# Side-chain replacements in a nanobody against an SRPBCC domain protein

The target is an SRPBCC domain-containing protein from Caulobacteraceae.

Target sequence: MAFRVEYRIGIKATSDAIWEVLSDLEFWGTWNPIHPKASGKIGIGQPLALRETIPGLPERDFNATVVEWVPRQQLIWAEKRGFMSRSVRYFEIEELDPGSCIFAIGEIFEGALGEVEGKRTKRVRKAAFEQLAEALRAKVEA

Starting nanobody, numbered sequentially rather than by an antibody scheme: EVQLVESGGGVVQPGGSLRLSCVASRINYDFEFMAWYRQTPGNQRDWLATIRLSGSANYADSVKGRFTVSRDNAKNTVYLQMNSLRPEDTALYYCRDVVRDYWGQGTLVTVSS

The predicted pose of the binder on its target:
């Protein structure tokens, strides 16, 4: 059984507009409150390098691997966090109507130690996801 | 340790329909994101659809409106209903547990008159 943390928000923008901001990793530091640094190429199997700053957790740099991506719809990466601990981060865009989308950000923690970590940190991670989602909305709706 | 088995492929005429199944072989299997892909010779696998445990689904533009993904969680099974099939839909079709990166061996679909 995996453990999941997720936040969803409505954004009054096209899926193209949201994707243009989300997929431009080099510029995440200009808007993204939990990933002040991000780099790499979005492609299946490609490595990403990220910095994570979540209030209540230690700042860290980590590498992730893109496991799936679809323009205007999804970006999914996986991270080996340690012994018996991995997670999968996902970003999803669901277009309801032209100029109206639901954006979701979430993370699935897997492995015996991964699930414990996810459960222990759920509150601060959900708050961080909310901050990211609201910053994205502000960026694209401006 | 988990096997994903696709079935339901076959030969169908243009405009026809097929329903593919993907069964997971493990009791108590949690498959939050299940996805369907297809592959033609000499090409990379193309994403077609992803379905969440809740039943919410996303589709590639190329199949939206023609293909429907669904799931029966009690049977650990995901389905791909393919309608209005075209010759360019001819491919080997795979299912995947995205979180754990498990793939099935594929089921062949041929759309030909």
């Amino acid at each position: 059984m995996a453990f999941r943390v997720e936040y969803r928000i409505g954004i009054k923008a096209t899926s193209d507009a949201i994707w243009e901001v989300l997929s431009d990793l080099e510029f995440w530091g200009t808007w993204n409150p939990i990933h002040p640094k991000a780099s790499g190429k979005i492609g299946i199997g490609q490595p990403l390098a990220l910095r994570e700053t979540i209030p209540g957790l230690p700042e860290r740099d980590f590498n992730a691997t893109v496991v799936e991506w679809v323009p205007r719809q999804q970006l999914i990466w996986a991270e080996k966090r340690g012994f018996m601990s991995r997670s999968v981060r996902y970003f999803e865009i669901e277009e309801l109507d032209p100029g109206s989308c639901i954006f979701a950000i979430g993370e699935i923690f897997e492995g015996a130690l991964g699930e414990v970590e996810g459960k222990r940190t759920k509150r601060v991670r959900k708050a961080a996801f909310e901050q990211l989602a609201e910053a994205l909305r502000a960026k694209v709706e401006a | 340790e988990v096997q994903l088995v696709e079935s339901g492929g076959g030969v169908v005429q243009p405009g026809g329909s097929l329903r593919l199944s993907c069964v997971a072989s493990r009791i108590n299997y949690d498959f939050e994101f299940m996805a369907w892909y297809r592959q033609t010779p000499g090409n990379q696998r193309d994403w077609l659809a992803t379905i969440r445990l809740s039943g919410s689904a996303n589709y590639a533009d190329s199949v939206k409106g023609r293909f429907t993904v669904s799931r029966d969680n009690a049977k650990n099974t995901v389905y791909l209903q393919m309608n209005s099939l075209r010759p360019e839909d001819t491919a080997l079709y795979y299912c995947r547990d995205v979180v754990r990166d498990y793939w099935g061996q594929g089921t062949l679909v041929t759309v030909s008159s």

All structures and binding outcomes here are computed, and none is measured.

## Phenylalanine 33 to aspartate and valine 98 to leucine

Replacing the nanobody's phenylalanine 33 with aspartate and valine 98 with leucine makes predicted binding far weaker. In CDR1, Phe33 rests against target Tyr90, Glu92 and Ile108, while Val98 in CDR3 only grazes target Val67 and Ile76. The mutant has no reliable pose, and neither replacement can be blamed individually. The starting sequence remains the working design.

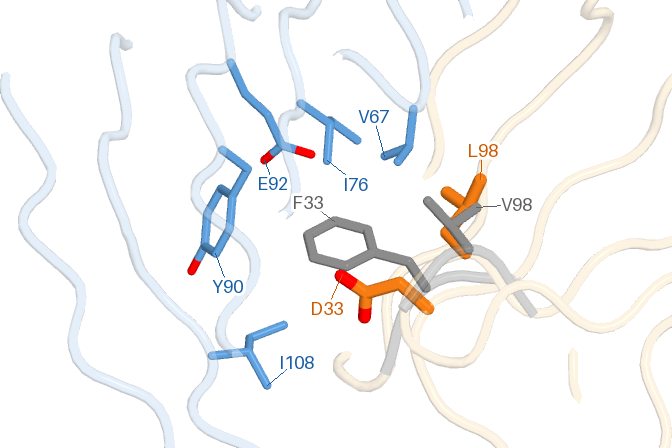
Asp33 and Leu98 (orange) overlaid on the earlier pose, with the old side chains (gray) and target Val67, Ile76, Tyr90, Glu92 and Ile108 (blue). In every panel, a dashed line is a polar contact in that particular model; the description keeps to bonds found in a majority of the models.

## Asparagine 58 to leucine

Changing asparagine 58 to leucine in CDR2 is expected to help. Asparagine brushes target Gln73, Gln74 and Glu92, whereas leucine settles against both glutamines, probably because even polar side chains offer methylene groups to pack against. The binder's Val99 also gains contact with target Glu110. This mutant becomes the working design.

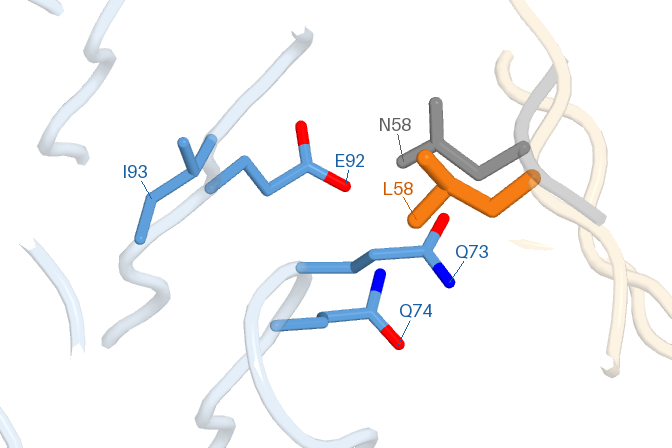
Asparagine 58 to leucine, with target Gln73, Gln74, Glu92 and Ile93.

## Arginine 52 to lysine

With arginine 52 changed to lysine in CDR2, predicted affinity is far lower. Arginine forms a salt bridge with target Glu92, despite the like charge of target Arg8 nearby. The mutant cannot be placed with confidence, suggesting that positive charge alone is insufficient here. Arg52 stays.

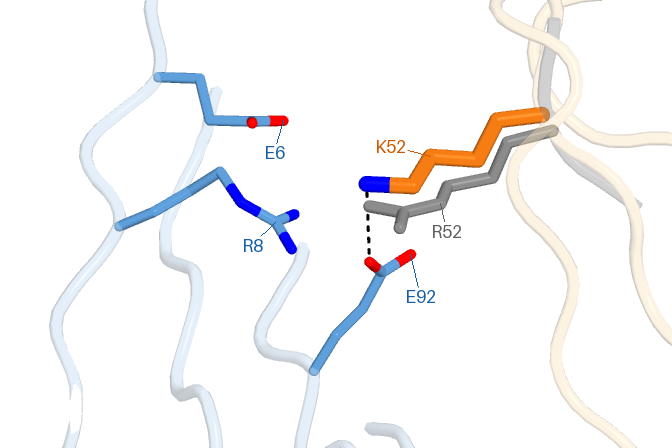
Arginine 52 to lysine, with target Glu6, Arg8 and Glu92.

## Leucine 58 to glycine

Taking leucine 58 to glycine is expected to hurt. Packing against target Gln73 and Gln74 dwindles to a faint touch on Gln73, presumably because no side chain remains to cover them. Leucine is retained.

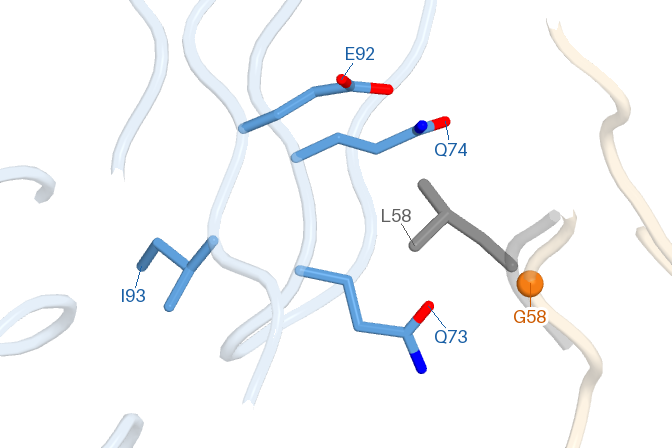
Leucine 58 to glycine, with target Gln73, Gln74, Glu92 and Ile93.

## Phenylalanine 31 to tyrosine

Predicted binding is stronger when phenylalanine 31 becomes tyrosine. Neither ring at this CDR1 position makes steady contact with the target, so the contacts leave the gain unexplained. Tyr31 joins the working design.

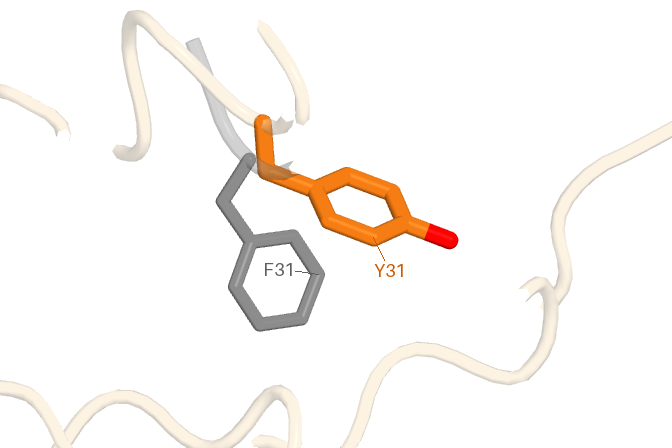
Phenylalanine 31 to tyrosine, with no target residue close enough to draw.

## Aspartate 30 to tryptophan and phenylalanine 33 to valine

Two CDR1 replacements, aspartate 30 to tryptophan and phenylalanine 33 to valine, together give far lower predicted affinity. Asp30 merely skims target Met1 and Ala2, but Phe33 lies against target Ile76, Tyr90, Glu92 and Ile108. No dependable pose emerges, and the two effects cannot be separated here. Both replacements are dropped.

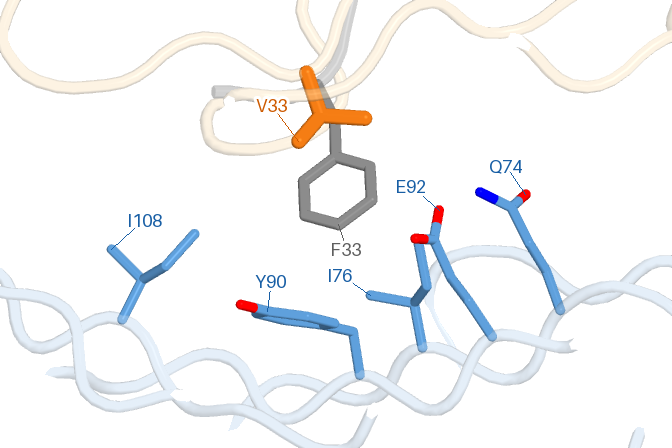
Phenylalanine 33 to valine, overlaid on the earlier pose, with target Gln74, Ile76, Tyr90, Glu92 and Ile108.

## Phenylalanine 33 to aspartate

On its own, phenylalanine 33 to aspartate is expected to hurt greatly. The ring's contacts with target Ile76, Tyr90, Glu92 and Ile108 give way to an uncertain pose. A short carboxylate probably suits neither this largely hydrophobic patch nor the negative charge of Glu92. Phe33 is kept.

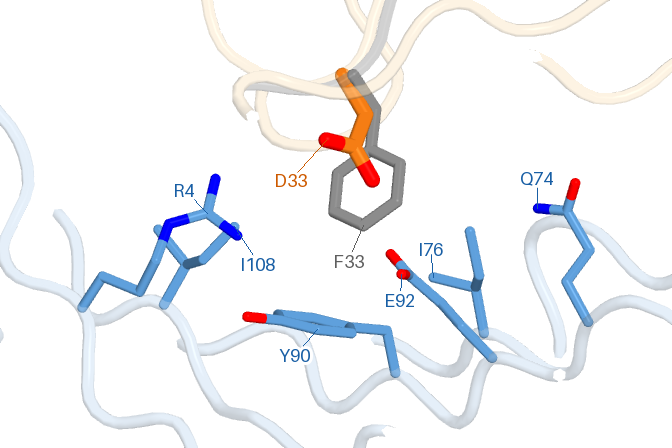
Phenylalanine 33 to aspartate, with target Arg4, Gln74, Ile76, Tyr90, Glu92 and Ile108.

## Arginine 52 to leucine

Exchanging arginine 52 for leucine leaves predicted binding far weaker. Although close to target Arg4 and Arg8, arginine forms salt bridges with target Glu6 and Glu92, and both packs against and hydrogen-bonds to target Tyr90. Leucine is shorter, branched and nonpolar, but without a trustworthy pose it is unclear which difference matters. The working design is unchanged.

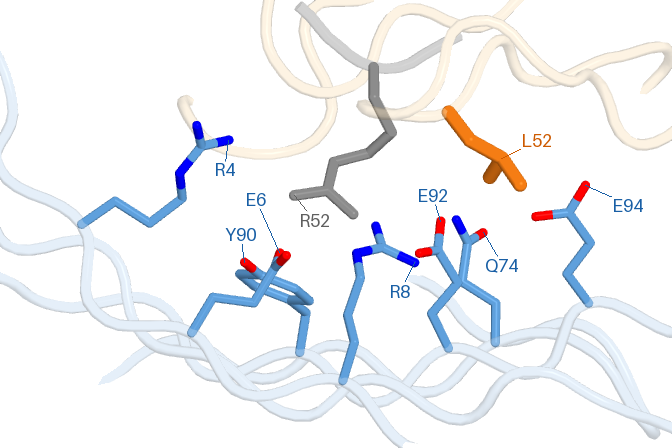
Arginine 52 to leucine, with target Arg4, Glu6, Arg8, Gln74, Tyr90, Glu92 and Glu94.

## Threonine 50 to asparagine and alanine 57 to threonine

Predicted affinity is far higher with threonine 50 changed to asparagine and alanine 57 to threonine, both in CDR2. Where Thr50 hardly reaches target Gln74, Asn50 hydrogen-bonds to it, a natural pairing of amides. Thr57 lightly touches target Glu94, while alanine has no steady partner.

The binder's Asp30, Trp47 and Val98 gain packing against target Met1, Gln74 and Ile76, respectively. Its Phe33 loses contact with target Glu92, and its Arg52 is no longer close to target Arg4 and Arg8. The new hydrogen bond and reduced repulsion may both contribute, but neither replacement can take sole credit. Both are carried forward.

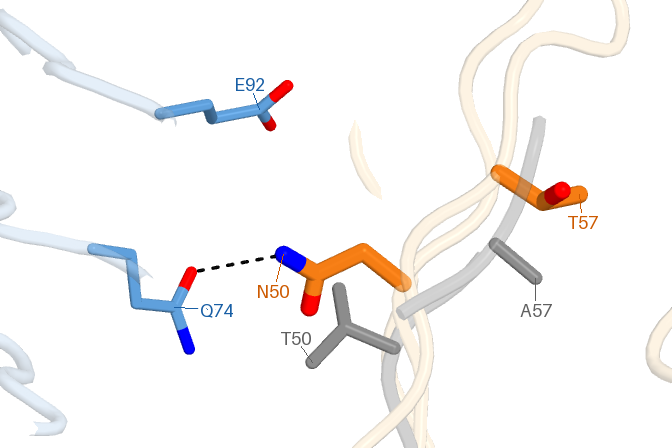
Threonine 50 to asparagine and alanine 57 to threonine, with target Gln74 and Glu92.

## Arginine 100 to proline

Arginine 100 to proline, in CDR3, lowers predicted affinity. A salt bridge with target Glu110 becomes simple packing. The binder's Val98 also leaves target Ile76, and its Val99 loses a backbone hydrogen bond to target Arg86, suggesting that proline's rigid ring disturbs the loop. Arg100 remains.

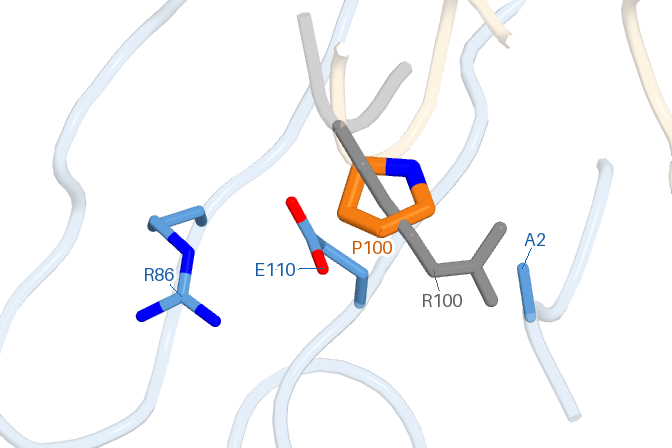
Arginine 100 to proline, with target Ala2, Arg86 and Glu110.

## Leucine 58 to lysine

Changing leucine 58 to lysine leaves predicted binding about the same. Leucine in the working design lies against target Gln74, Glu92 and Glu94. Lysine instead packs against target Gln73, hydrogen-bonds to the backbone of target Gln73 and Ile93, and forms a salt bridge with Glu94, as does the binder's Lys64.

However, the binder's Arg52 approaches target Arg4, and its Glu32 and Val98 lose packing against target Arg4 and Ile76, respectively. Gains and losses appear to cancel, and Leu58 stays.

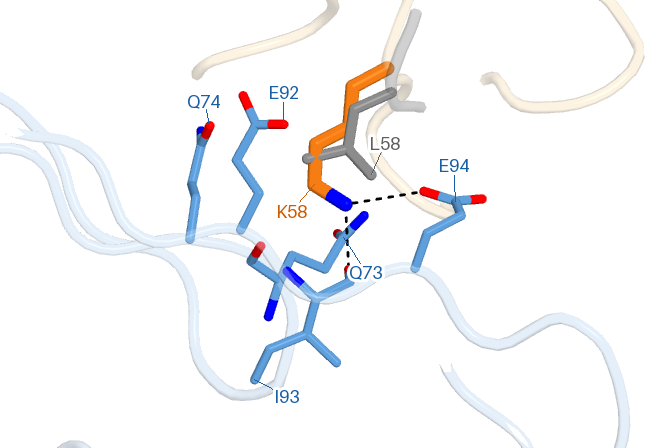
Leucine 58 to lysine, with target Gln73, Gln74, Glu92, Ile93 and Glu94.

## Aspartate 30 to leucine and serine 56 to threonine

Together, aspartate 30 to leucine and serine 56 to threonine are expected to make little difference. Position 30 loses its contact with target Met1, while either residue at position 56, in CDR2, just grazes target Arg8. Both sites seem peripheral, and neither replacement is adopted.

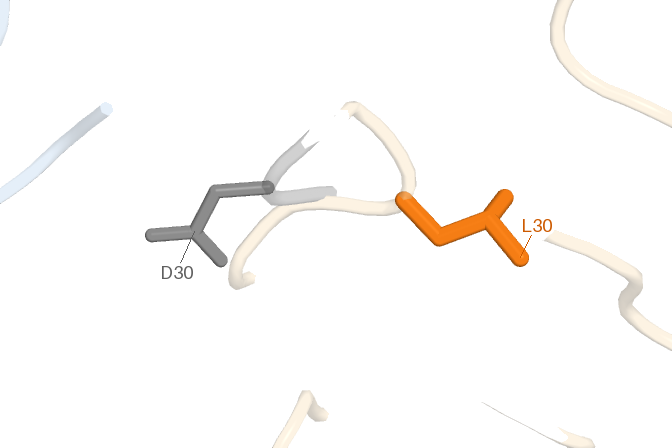
Aspartate 30 to leucine, with the old binder overlaid on the new pose and no target residue close enough to draw.

## Arginine 52 to methionine

Predicted affinity is essentially unchanged by arginine 52 to methionine. The salt bridges to target Glu6 and Glu92 and the hydrogen bond to target Tyr90 disappear, but packing against Tyr90 survives. New hydrogen bonds, from the binder's Ser54 to target Arg4 and its Lys64 to the backbone of target Glu95, may compensate.

Charge therefore seems dispensable here. The contacts do not explain why methionine is tolerated when lysine and leucine are not, though those mutants come from earlier working designs. Arg52 is retained.

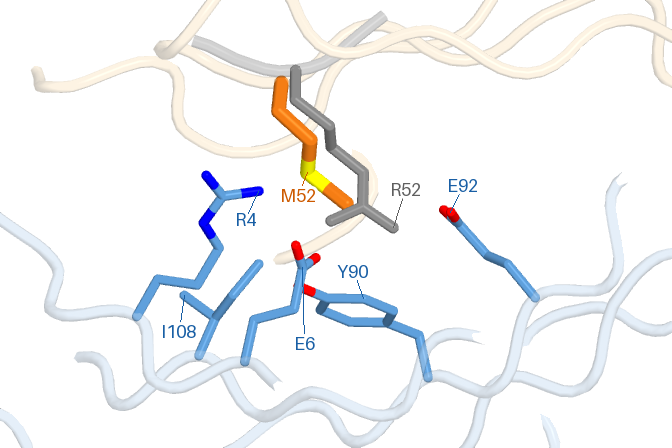
Arginine 52 to methionine, with target Arg4, Glu6, Tyr90, Glu92 and Ile108.

## Phenylalanine 33 to valine

Phenylalanine 33 to valine alone makes predicted binding far weaker. The ring spans target Ile76, Tyr90 and Ile108, whereas valine scarcely reaches Ile108, and the binder's Val98 also loses target Ile76. Hydrophobicity without sufficient size is apparently inadequate, so Phe33 stays.

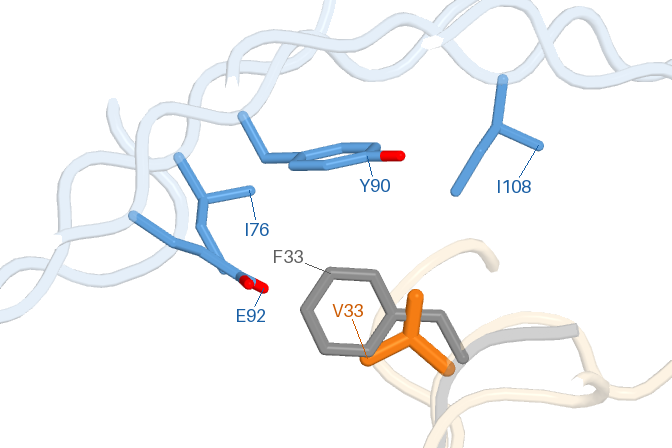
Phenylalanine 33 to valine, with target Ile76, Tyr90, Glu92 and Ile108.

## Leucine 58 to valine

Shortening leucine 58 to valine is expected to hurt severely. Packing against target Gln74, Glu92 and Glu94 fades to slight contact with target Gln73 and Glu92, and the binder's Tyr59 loses its backbone hydrogen bond to Gln73. Since leucine and lysine fare better than asparagine, glycine or valine, a long carbon chain probably matters here. The mutant is set aside.

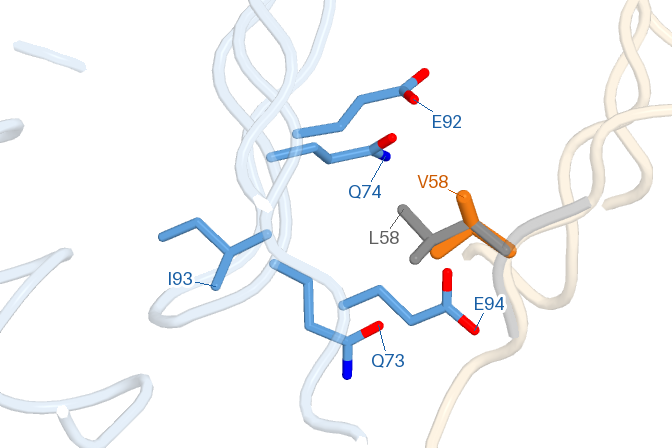
Leucine 58 to valine, with target Gln73, Gln74, Glu92, Ile93 and Glu94.

## The resulting design

The best design carries Tyr31, Asn50, Thr57 and Leu58. Its interface is confidently modelled, and its predicted binding is far stronger than that of the starting nanobody.

Final sequence: EVQLVESGGGVVQPGGSLRLSCVASRINYDYEFMAWYRQTPGNQRDWLANIRLSGSTLYADSVKGRFTVSRDNAKNTVYLQMNSLRPEDTALYYCRDVVRDYWGQGTLVTVSS

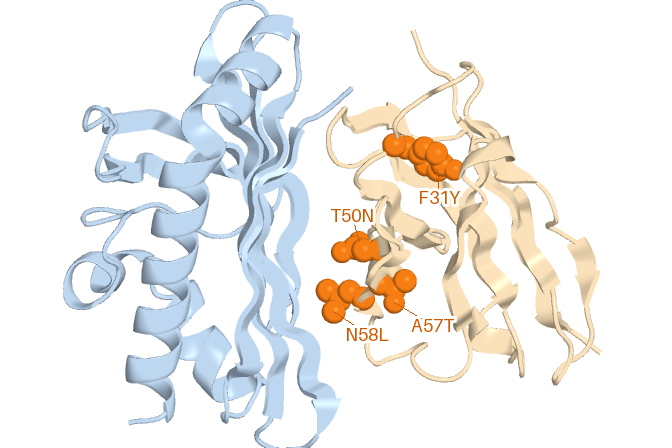
The final complex, with the target pale blue, the binder pale orange and side chains that differ from the start as orange spheres.

## What this target wants from a binder

The predictions favor a binder that covers the target's strands with a large hydrophobic ring at position 33, against target Ile76, Tyr90 and Ile108. Position 58 suits leucine or lysine near target Gln73 and Glu94. Position 52 suits arginine or methionine against target Tyr90, and Arg100 complements target Glu110. Asn50, bonded to target Gln74, is favored together with Thr57, and Tyr31 is preferred for reasons unknown.

Other modelled contacts, at positions never varied, join the binder's Glu32, Tyr37, Trp47 and Asp61 to target Arg4, Glu68, Val70 and Arg72, respectively. The predictions argue against aspartate or valine at binder position 33, lysine or leucine at 52, glycine or valine at 58, and proline at 100.